The target was a core-binding (CB) domain-containing protein from Eubacteriales.

Target sequence: MIKSDDMTVNKLIEQYLDLKTNLAVSTKENYTHIYEKNIKDTKLGKSKVKDIKKMDIQAFYAYLFTKRNFCRGTIQLYQNILFPAFQMAVDNDIIRKNPCNGCMKEYTRGSMSSTKYPLWILGLKN

Starting binder: QYGADLSEEEKEEYREFAIKKNGAEDDLDVKALYNIGKDQMEEKGSSAKNVLEYAKEFQKKFD

Co-folded model of the target and the binder:
């Protein structure tokens, strides 16, 4: 386990994927591919785990939705990776609470297709 | 193993979905997303017939 003060989100996800797929190498390869393609080079991935707040997760999902044209169902795929990874960080006392908690609320409320994010979240892109 | 639960028509529909809405840029992306979708479908205990139907269930949440 690397030191908690220096652990990046990228490293956390990599360690989680190693644990999740110890018995299923092909499954690990598929998750690793998507992580490397769509998370690793992002601001979120490069950030320190201890610095991540709920708003940072929400901003990442907004980026996926607005810049990458990902549907909200695809955002759930990413939540299904990030939530257990950050829960592992909670369980190992790296952080006190999971920043992914409640992040899907804006995407699944009322089964609506419209985005609810304020312009300042979307307009501060880049 | 890719698409073992899909007809040839369903494979093409899934590929189009993966490219247009799921971030796939090539066939490796499509395969990875398909396999992740299957893993998550099984982990969540979904009653969906296959990964294409599972993906459509999430898409319906946005309509």
């Amino acid at each position: 386990m690397i030191k908690s003060d220096d652990m990046t989100v990228n490293k956390l996800i990599e360690q989680y994927l190693d644990l999740k797929t110890n018995l299923a190498v092909s499954t690990k390869e598929n998750y690793t591919h998507i992580y490397e393609k769509n998370i690793k080079d992002t601001k979120l991935g490069k950030s320190k785990v201890k610095d991540i707040k709920k708003m940072d997760i929400q901003a990442f999902y907004a980026y996926l939705f607005t810049k990458r044209n990902f549907c909200r169902g695809t955002i759930q795929l990413y939540q299904n990776i990030l939530f257990p990874a950050f829960q592992m960080a909670v369980d190992n006392d790296i952080i006190r609470k999971n920043p992914c908690n409640g992040c899907m609320k804006e995407y699944t409320r009322g089964s609506m297709s419209s985005t609810k994010y304020p312009l300042w979240i979307l307009g501060l892109k880049n | 193993q890719y698409g073992a639960d899909l007809s040839e028509e369903e494979k093409e529909e899934y590929r189009e979905f993966a490219i247009k809405k799921n971030g796939a840029e090539d066939d490796l992306d499509v395969k990875a997303l398909y396999n992740i979708g299957k893993d998550q479908m099984e982990e969540k205990g979904s009653s969906a017939k296959n990964v294409l139907e599972y993906a459509k269930e999430f898409q319906k949440k946005f309509d």

None of these binders was made or assayed, and all structures and effects on binding are computed predictions.

## Mutant 1: D29N

D29N was predicted to weaken binding. In helix 2 of the starting binder, D29 formed a hydrogen bond with target H33 and a salt bridge with target K37. The mutant could not be placed reliably on the target. Asparagine keeps the size of aspartate but lacks its charge, so losing the attraction to K37 was a likely cause. The starting design remained the incumbent, the best design so far.

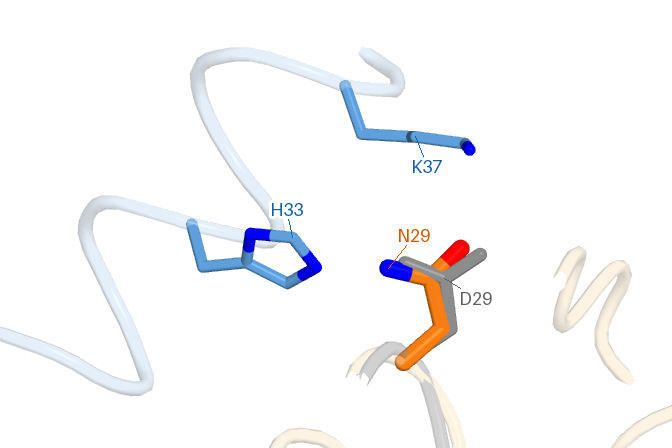
D29N overlaid on the earlier pose beside target H33 and K37, with the old side chain in gray, the new one in orange and target residues in blue. These views use one predicted model apiece and draw its polar contacts as dashes; some don't hold up in repeat predictions, and the text doesn't count them.

## Mutant 2: G23Y

G23Y ranked lower and was dropped. G23, in the binder loop between helices 1 and 2, only grazed target R68 and F70, and the mutant's binding mode was uncertain. A tyrosine may have crowded this spot or restricted a backbone that needed the flexibility of glycine.

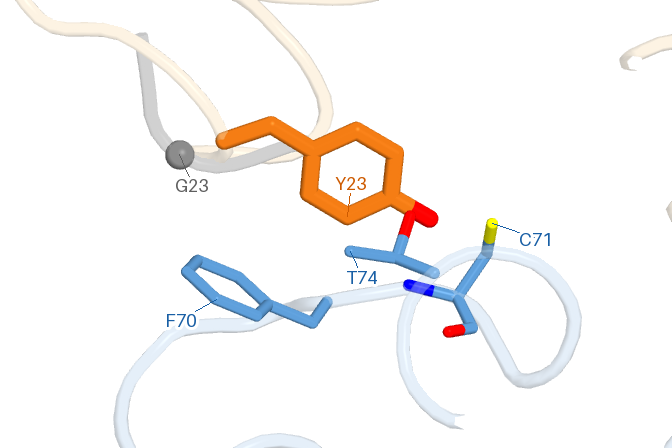
G23Y overlaid on the earlier pose, with target F70, C71 and T74.

## Mutant 3: L33A

L33A brought a predicted loss and was not kept. L33, in binder helix 2, rested against target I34, whereas the alanine mutant gave no dependable complex. A methyl group was probably too short to maintain this hydrophobic contact.

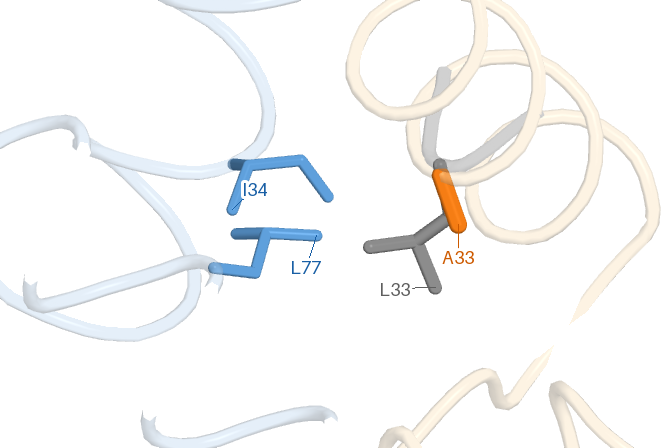
L33A overlaid on the earlier pose, with target I34 and L77.

## Mutant 4: I36Y

I36Y was predicted to be damaging, leaving the incumbent unchanged. I36, in binder helix 2, was nestled among target N30, Y31, I34 and L77. The mutant had no well-defined placement, which suggested that a long aromatic side chain did not fit the space isoleucine filled.

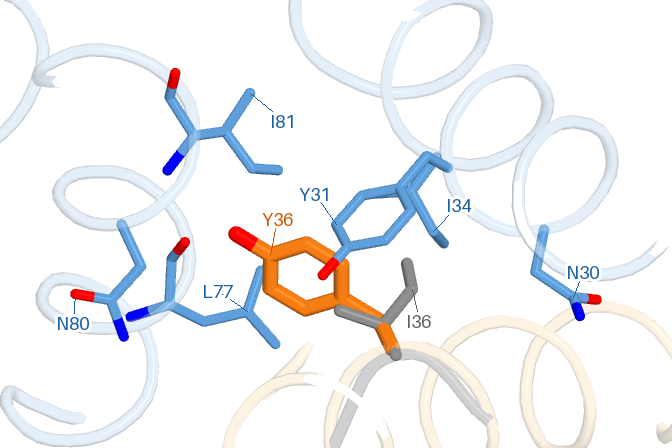
I36Y overlaid on the earlier pose, with target N30, Y31, I34, L77, N80 and I81.

## Mutant 5: L28K

L28K was predicted to strengthen binding and became the incumbent. In binder helix 2, L28 had made only glancing contact with target H33, while K28 lay against it. The long lysine chain may have reached the histidine while leaving its charged tip in solvent. The binder also shifted, and its F62 lost contact with target R72 and Y107, so the local change may not have been the whole explanation.

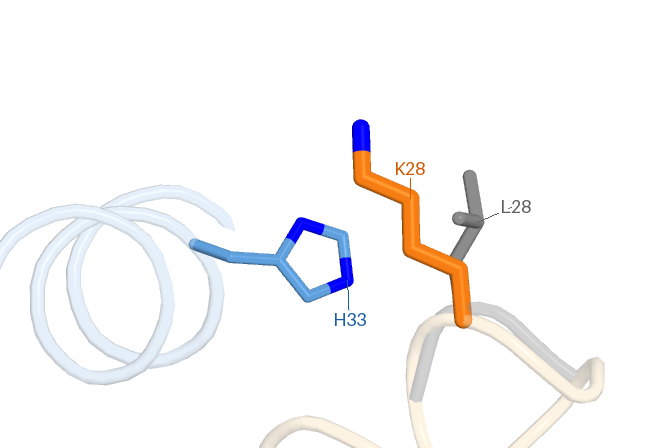
L28K beside target H33.

## Mutant 6: E16Q/Q40Y/D63Q

E16Q/Q40Y/D63Q was predicted to bind more weakly than the L28K incumbent and was discarded. On the binder, E16 in helix 1 had no consistent target contact, and the terminal D63 only brushed target K116. Q40 in helix 2 contacted target L77 and N80, with hydrogen bonds to the backbone of L77 and to N80. The mutant could not be positioned with confidence. Replacing Q40 was the most obvious suspect, but the swaps were not separated.

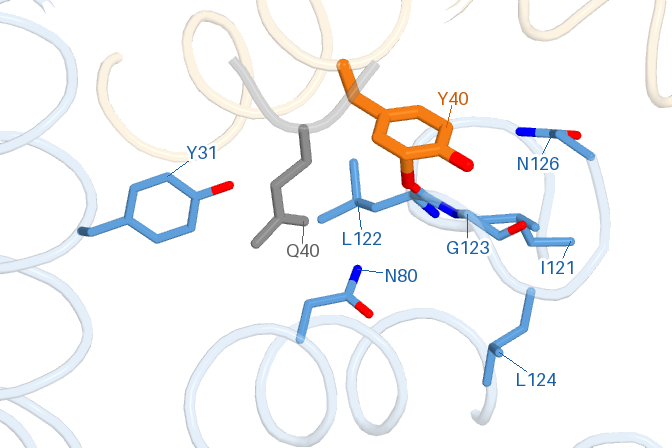
Q40Y with target Y31, N80 and nearby C-terminal residues, including I121 and L124.

## Mutant 7: K28Q/I36S/Q40N

K28Q/I36S/Q40N produced a large predicted loss and was rejected. All three swaps shortened side chains in binder helix 2 that contacted the target, and no reliable complex emerged. Serine would leave much of the space around target Y31, I34 and L77 empty, asparagine might fall short of the hydrogen-bond partners of Q40, and glutamine might cover target H33 less well. Their separate contributions were unknown.

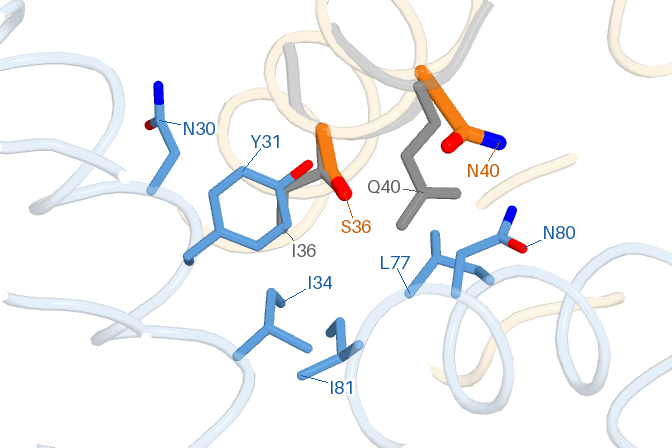
I36S and Q40N overlaid on the earlier pose, with target N30, Y31, I34, L77, N80 and I81.

## Mutant 8: N22L/K28Q/I36F

N22L/K28Q/I36F ranked far lower, and the incumbent stood. N22, in binder helix 1, had hydrogen-bonded to target T74, which a leucine side chain cannot do. The mutant also replaced the lysine beside target H33 and put a ring into the space occupied by I36. Its placement was unresolved, and no single swap could be blamed, although the result agreed with I36Y in suggesting that position 36 disfavored aromatics.

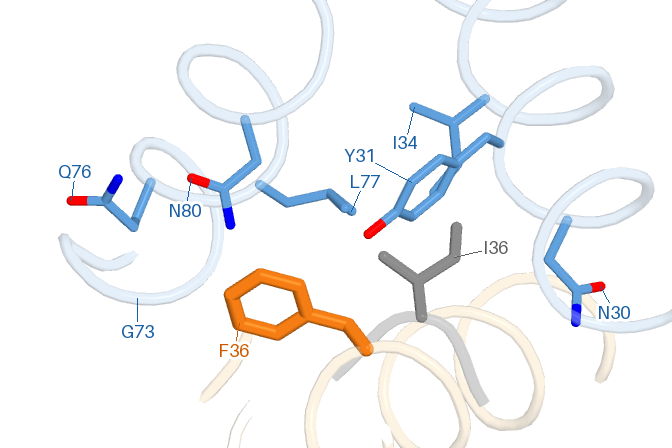
I36F with target N30, Y31, I34, G73, Q76, L77 and N80.

## Mutant 9: F62Y

F62Y was predicted to be tolerated, ranking about level with the incumbent without replacing it. F62, in binder helix 3, only skimmed target K116 at this stage. Y62 leaned against target R72 in a shifted pose, but the new contact brought no clear advantage.

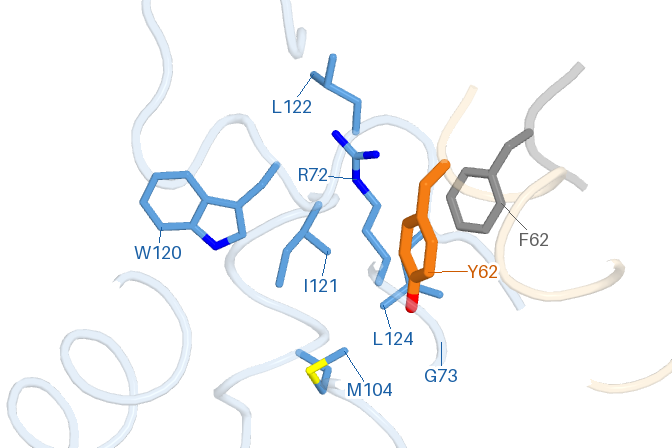
F62Y with the old binder overlaid on the new pose, shown with target residues including R72, G73, M104 and W120.

## Mutant 10: Q40I

Q40I was predicted to weaken binding sharply and was dropped. The mutant had no trustworthy binding mode. Isoleucine is hydrophobic like target L77, but its side chain cannot make the hydrogen bonds that binder Q40 formed with the L77 backbone and with N80. This single swap suggested that the incumbent relied on those polar contacts.

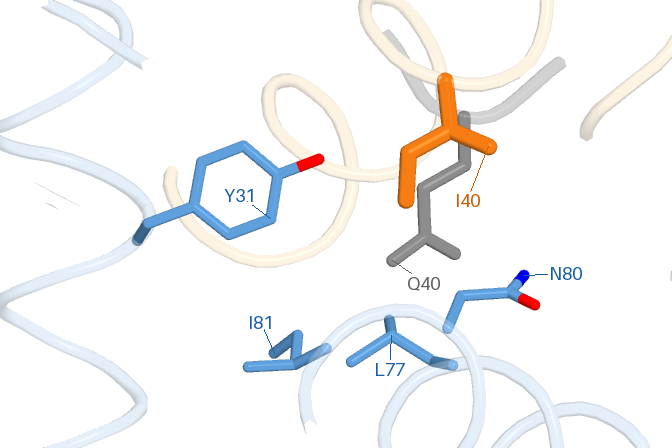
Q40I overlaid on the earlier pose, with target Y31, L77, N80 and I81.

## Mutant 11: K44E

K44E gave a predicted loss and was not adopted. K44, in binder helix 2, had only marginal contact with target N80, and the mutant could not be placed with certainty. The swap reversed a charge, but the contacts did not explain the result.

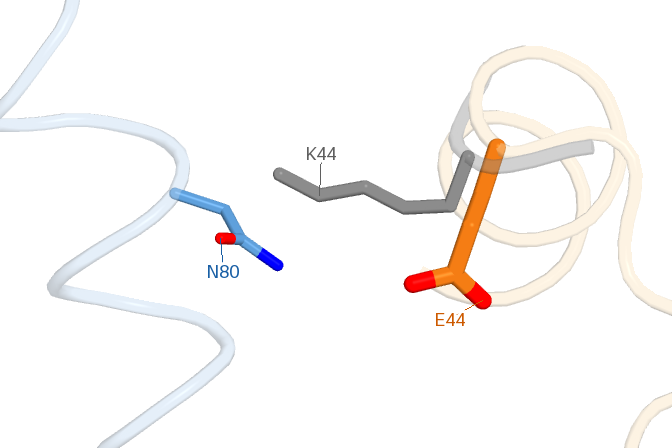
K44E overlaid on the earlier pose, beside target N80.

## Mutant 12: F62I

F62I left predicted binding essentially unchanged, so the incumbent was retained. The binder shifted, and I62 met target K125 in place of the faint contact of F62 with target K116. Together with F62Y, this suggested that the end of helix 3 was loosely anchored in this design and accepted either an aromatic or an aliphatic side chain.

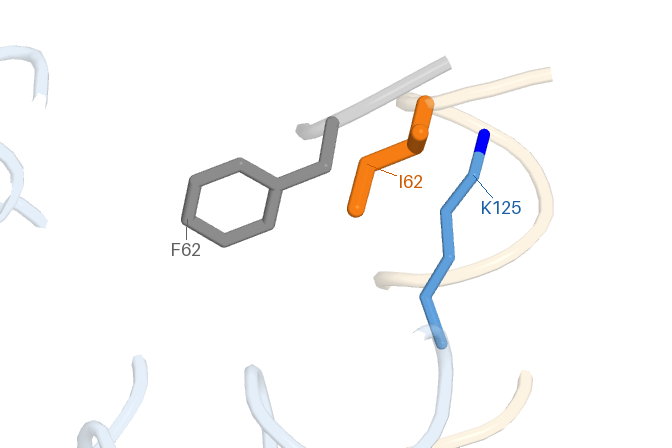
F62I with the old binder overlaid on the new pose, beside target K125.

## Mutant 13: A4S/L33Y/K44D

A4S/L33Y/K44D was predicted to bind much more tightly and became the incumbent, retaining K28. Binder Y33 preserved the leucine's contact with target I34, extended to target L77 and hydrogen-bonded to target Y78. Neither S4, in an N-terminal loop, nor D44 touched the target consistently.

The pose also shifted. Binder E25 gained a salt bridge with target R68, binder F58 reached target L77, and binder Q59 hydrogen-bonded to the backbone of target G73. In exchange, binder F17, E25 and A32 lost their packing against target C71, K37 and I34, respectively. Tyrosine plausibly suited position 33 by offering both a hydrophobic ring and a hydroxyl group, but no mutant isolated its contribution.

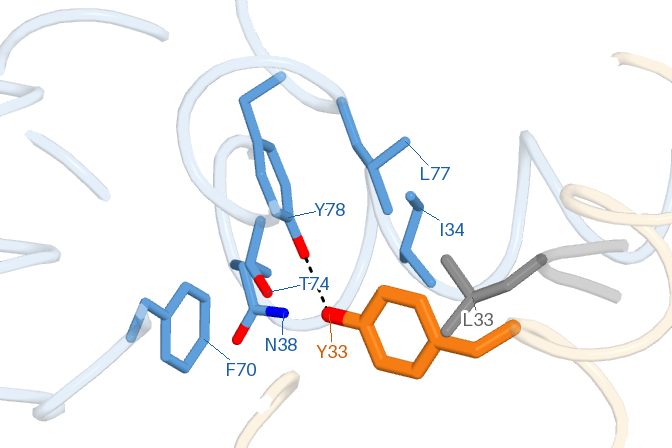
L33Y with target I34, N38, F70, T74, L77 and Y78.

## Mutant 14: E43V

E43V was predicted to be severely damaging and was rejected. E43, in binder helix 2, formed a salt bridge with target K20, and the valine mutant yielded no well-supported complex. Loss of that charge pair was a likely cause, and the low helix propensity of valine may have added to it.

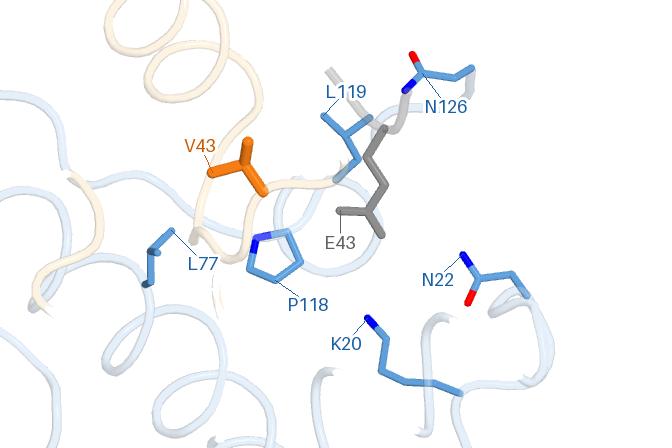
E43V overlaid on the earlier pose, with target K20, N22, L77, P118, L119 and N126.

## Mutant 15: D39F

D39F was predicted to be advantageous and was carried forward as the incumbent. In binder helix 2, D39 had hydrogen-bonded to target Y31, whereas F39 sat against target T27, Y31 and W120. Binder E43 also gained contact with W120, and binder F62 with target T108 and M112. Burying a ring beside two aromatic residues apparently outweighed the lost hydrogen bond.

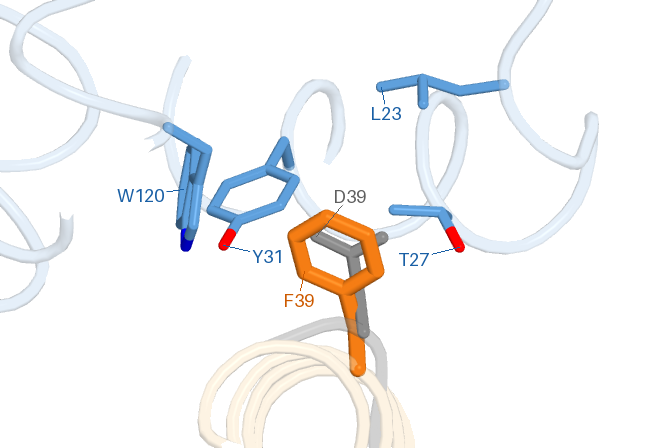
D39F with target L23, T27, Y31 and W120.

## Mutant 16: N22E

N22E ranked far below the new incumbent and was discarded. Binder N22 had lain against target T74 and hydrogen-bonded to it, but E22 scarcely reached it, and binder F58 lost contact with target L77. Glutamate is longer, is charged and has no side-chain hydrogen-bond donor, so the site appeared to prefer a compact, neutral amide.

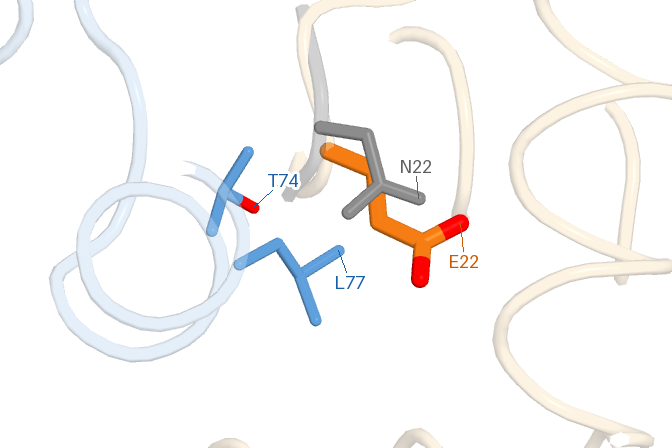
N22E with target T74 and L77.

## Mutant 17: K20N/Y33L/F58W

K20N/Y33L/F58W caused a large predicted loss and was not kept. Binder K20, in helix 1, had been only a distant neighbor of target N69 and C71. Y33L removed the hydroxyl that bonded to target Y78, and F58W enlarged a helix 3 ring that fitted against target G73, Q76 and L77. The mutant's position on the target was undetermined. The result was consistent with an important role for Y33, but crowding by tryptophan or the K20N swap could also have been responsible.

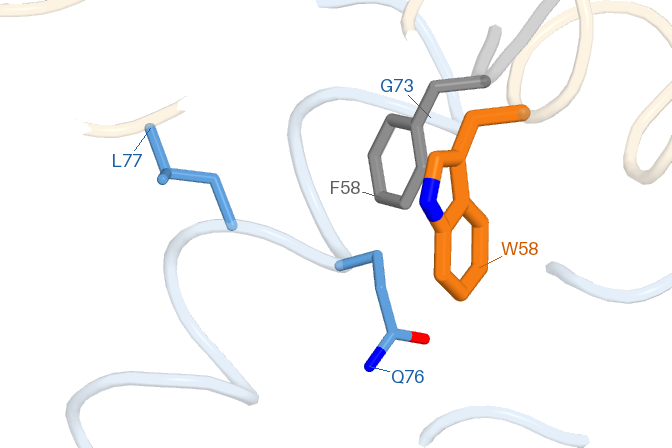
F58W with target G73, Q76 and L77.

## Mutant 18: E25Q

E25Q was predicted to bind far more weakly, and the incumbent held. E25, in the loop before binder helix 2, formed salt bridges with target K37 and R68, whereas Q25 only grazed them. Along that helix, N35 lost its hydrogen bond to target N30, I36 its contact with target I34 and F39 its contact with target Y31, although A32 regained target I34. Since glutamine is nearly the same shape as glutamate, the charge probably helped hold the helix in place.

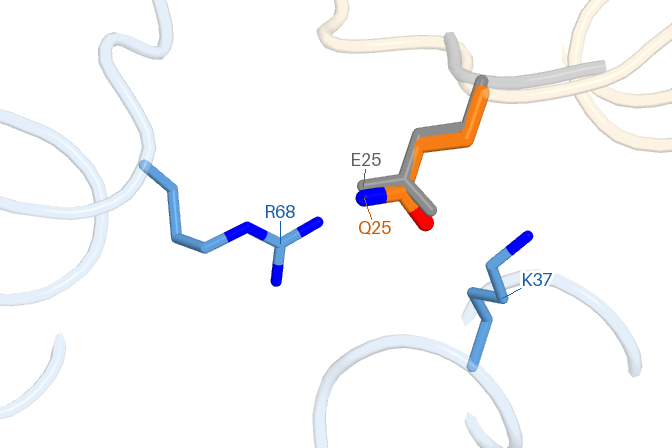
E25Q with target K37 and R68.

## Final design and target preferences

The best design was the incumbent from mutant 15, which carried A4S/L28K/L33Y/D39F/K44D. It ranked far above the starting binder, and its interface was predicted with confidence.

Final binder: QYGSDLSEEEKEEYREFAIKKNGAEDDKDVKAYYNIGKFQMEEDGSSAKNVLEYAKEFQKKFD

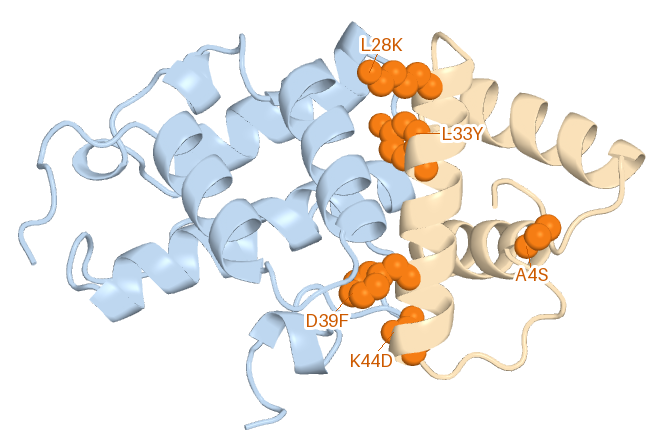
The final complex, with the target in pale blue, the binder in pale orange and side chains that differ from the start as orange spheres.

The predictions favored a hydrophobic center on binder helix 2. Its main elements were isoleucine at 36 against target N30, Y31 and I34, phenylalanine at 39 against target Y31 and W120, and tyrosine at 33 spanning target I34, L77 and Y78, though the tyrosine was never assessed alone. Lysine was preferred to leucine at 28, beside target H33. In helix 3, F58 covered target G73, Q76 and L77. F62 contacted target R72, T108 and M112, among others, in the final design but had accepted tyrosine or isoleucine in an earlier pose.

Around this center, the predictions favored acidic binder residues at 25 and 29, facing target R68 and K37, and glutamate at 43, which paired with target K20 when it was examined. Asparagine was favored at 22 for its hydrogen bond to target T74. Glutamine at 40 mattered in the earlier pose, although it was not among the final contacts.

The predictions argued against neutralizing those acidic residues, replacing N22 with glutamate or Q40 with isoleucine, shrinking position 33 to alanine, and placing tyrosine at 23 or 36. Aromatic rings were favored only where the target appeared to offer both room and a matching surface.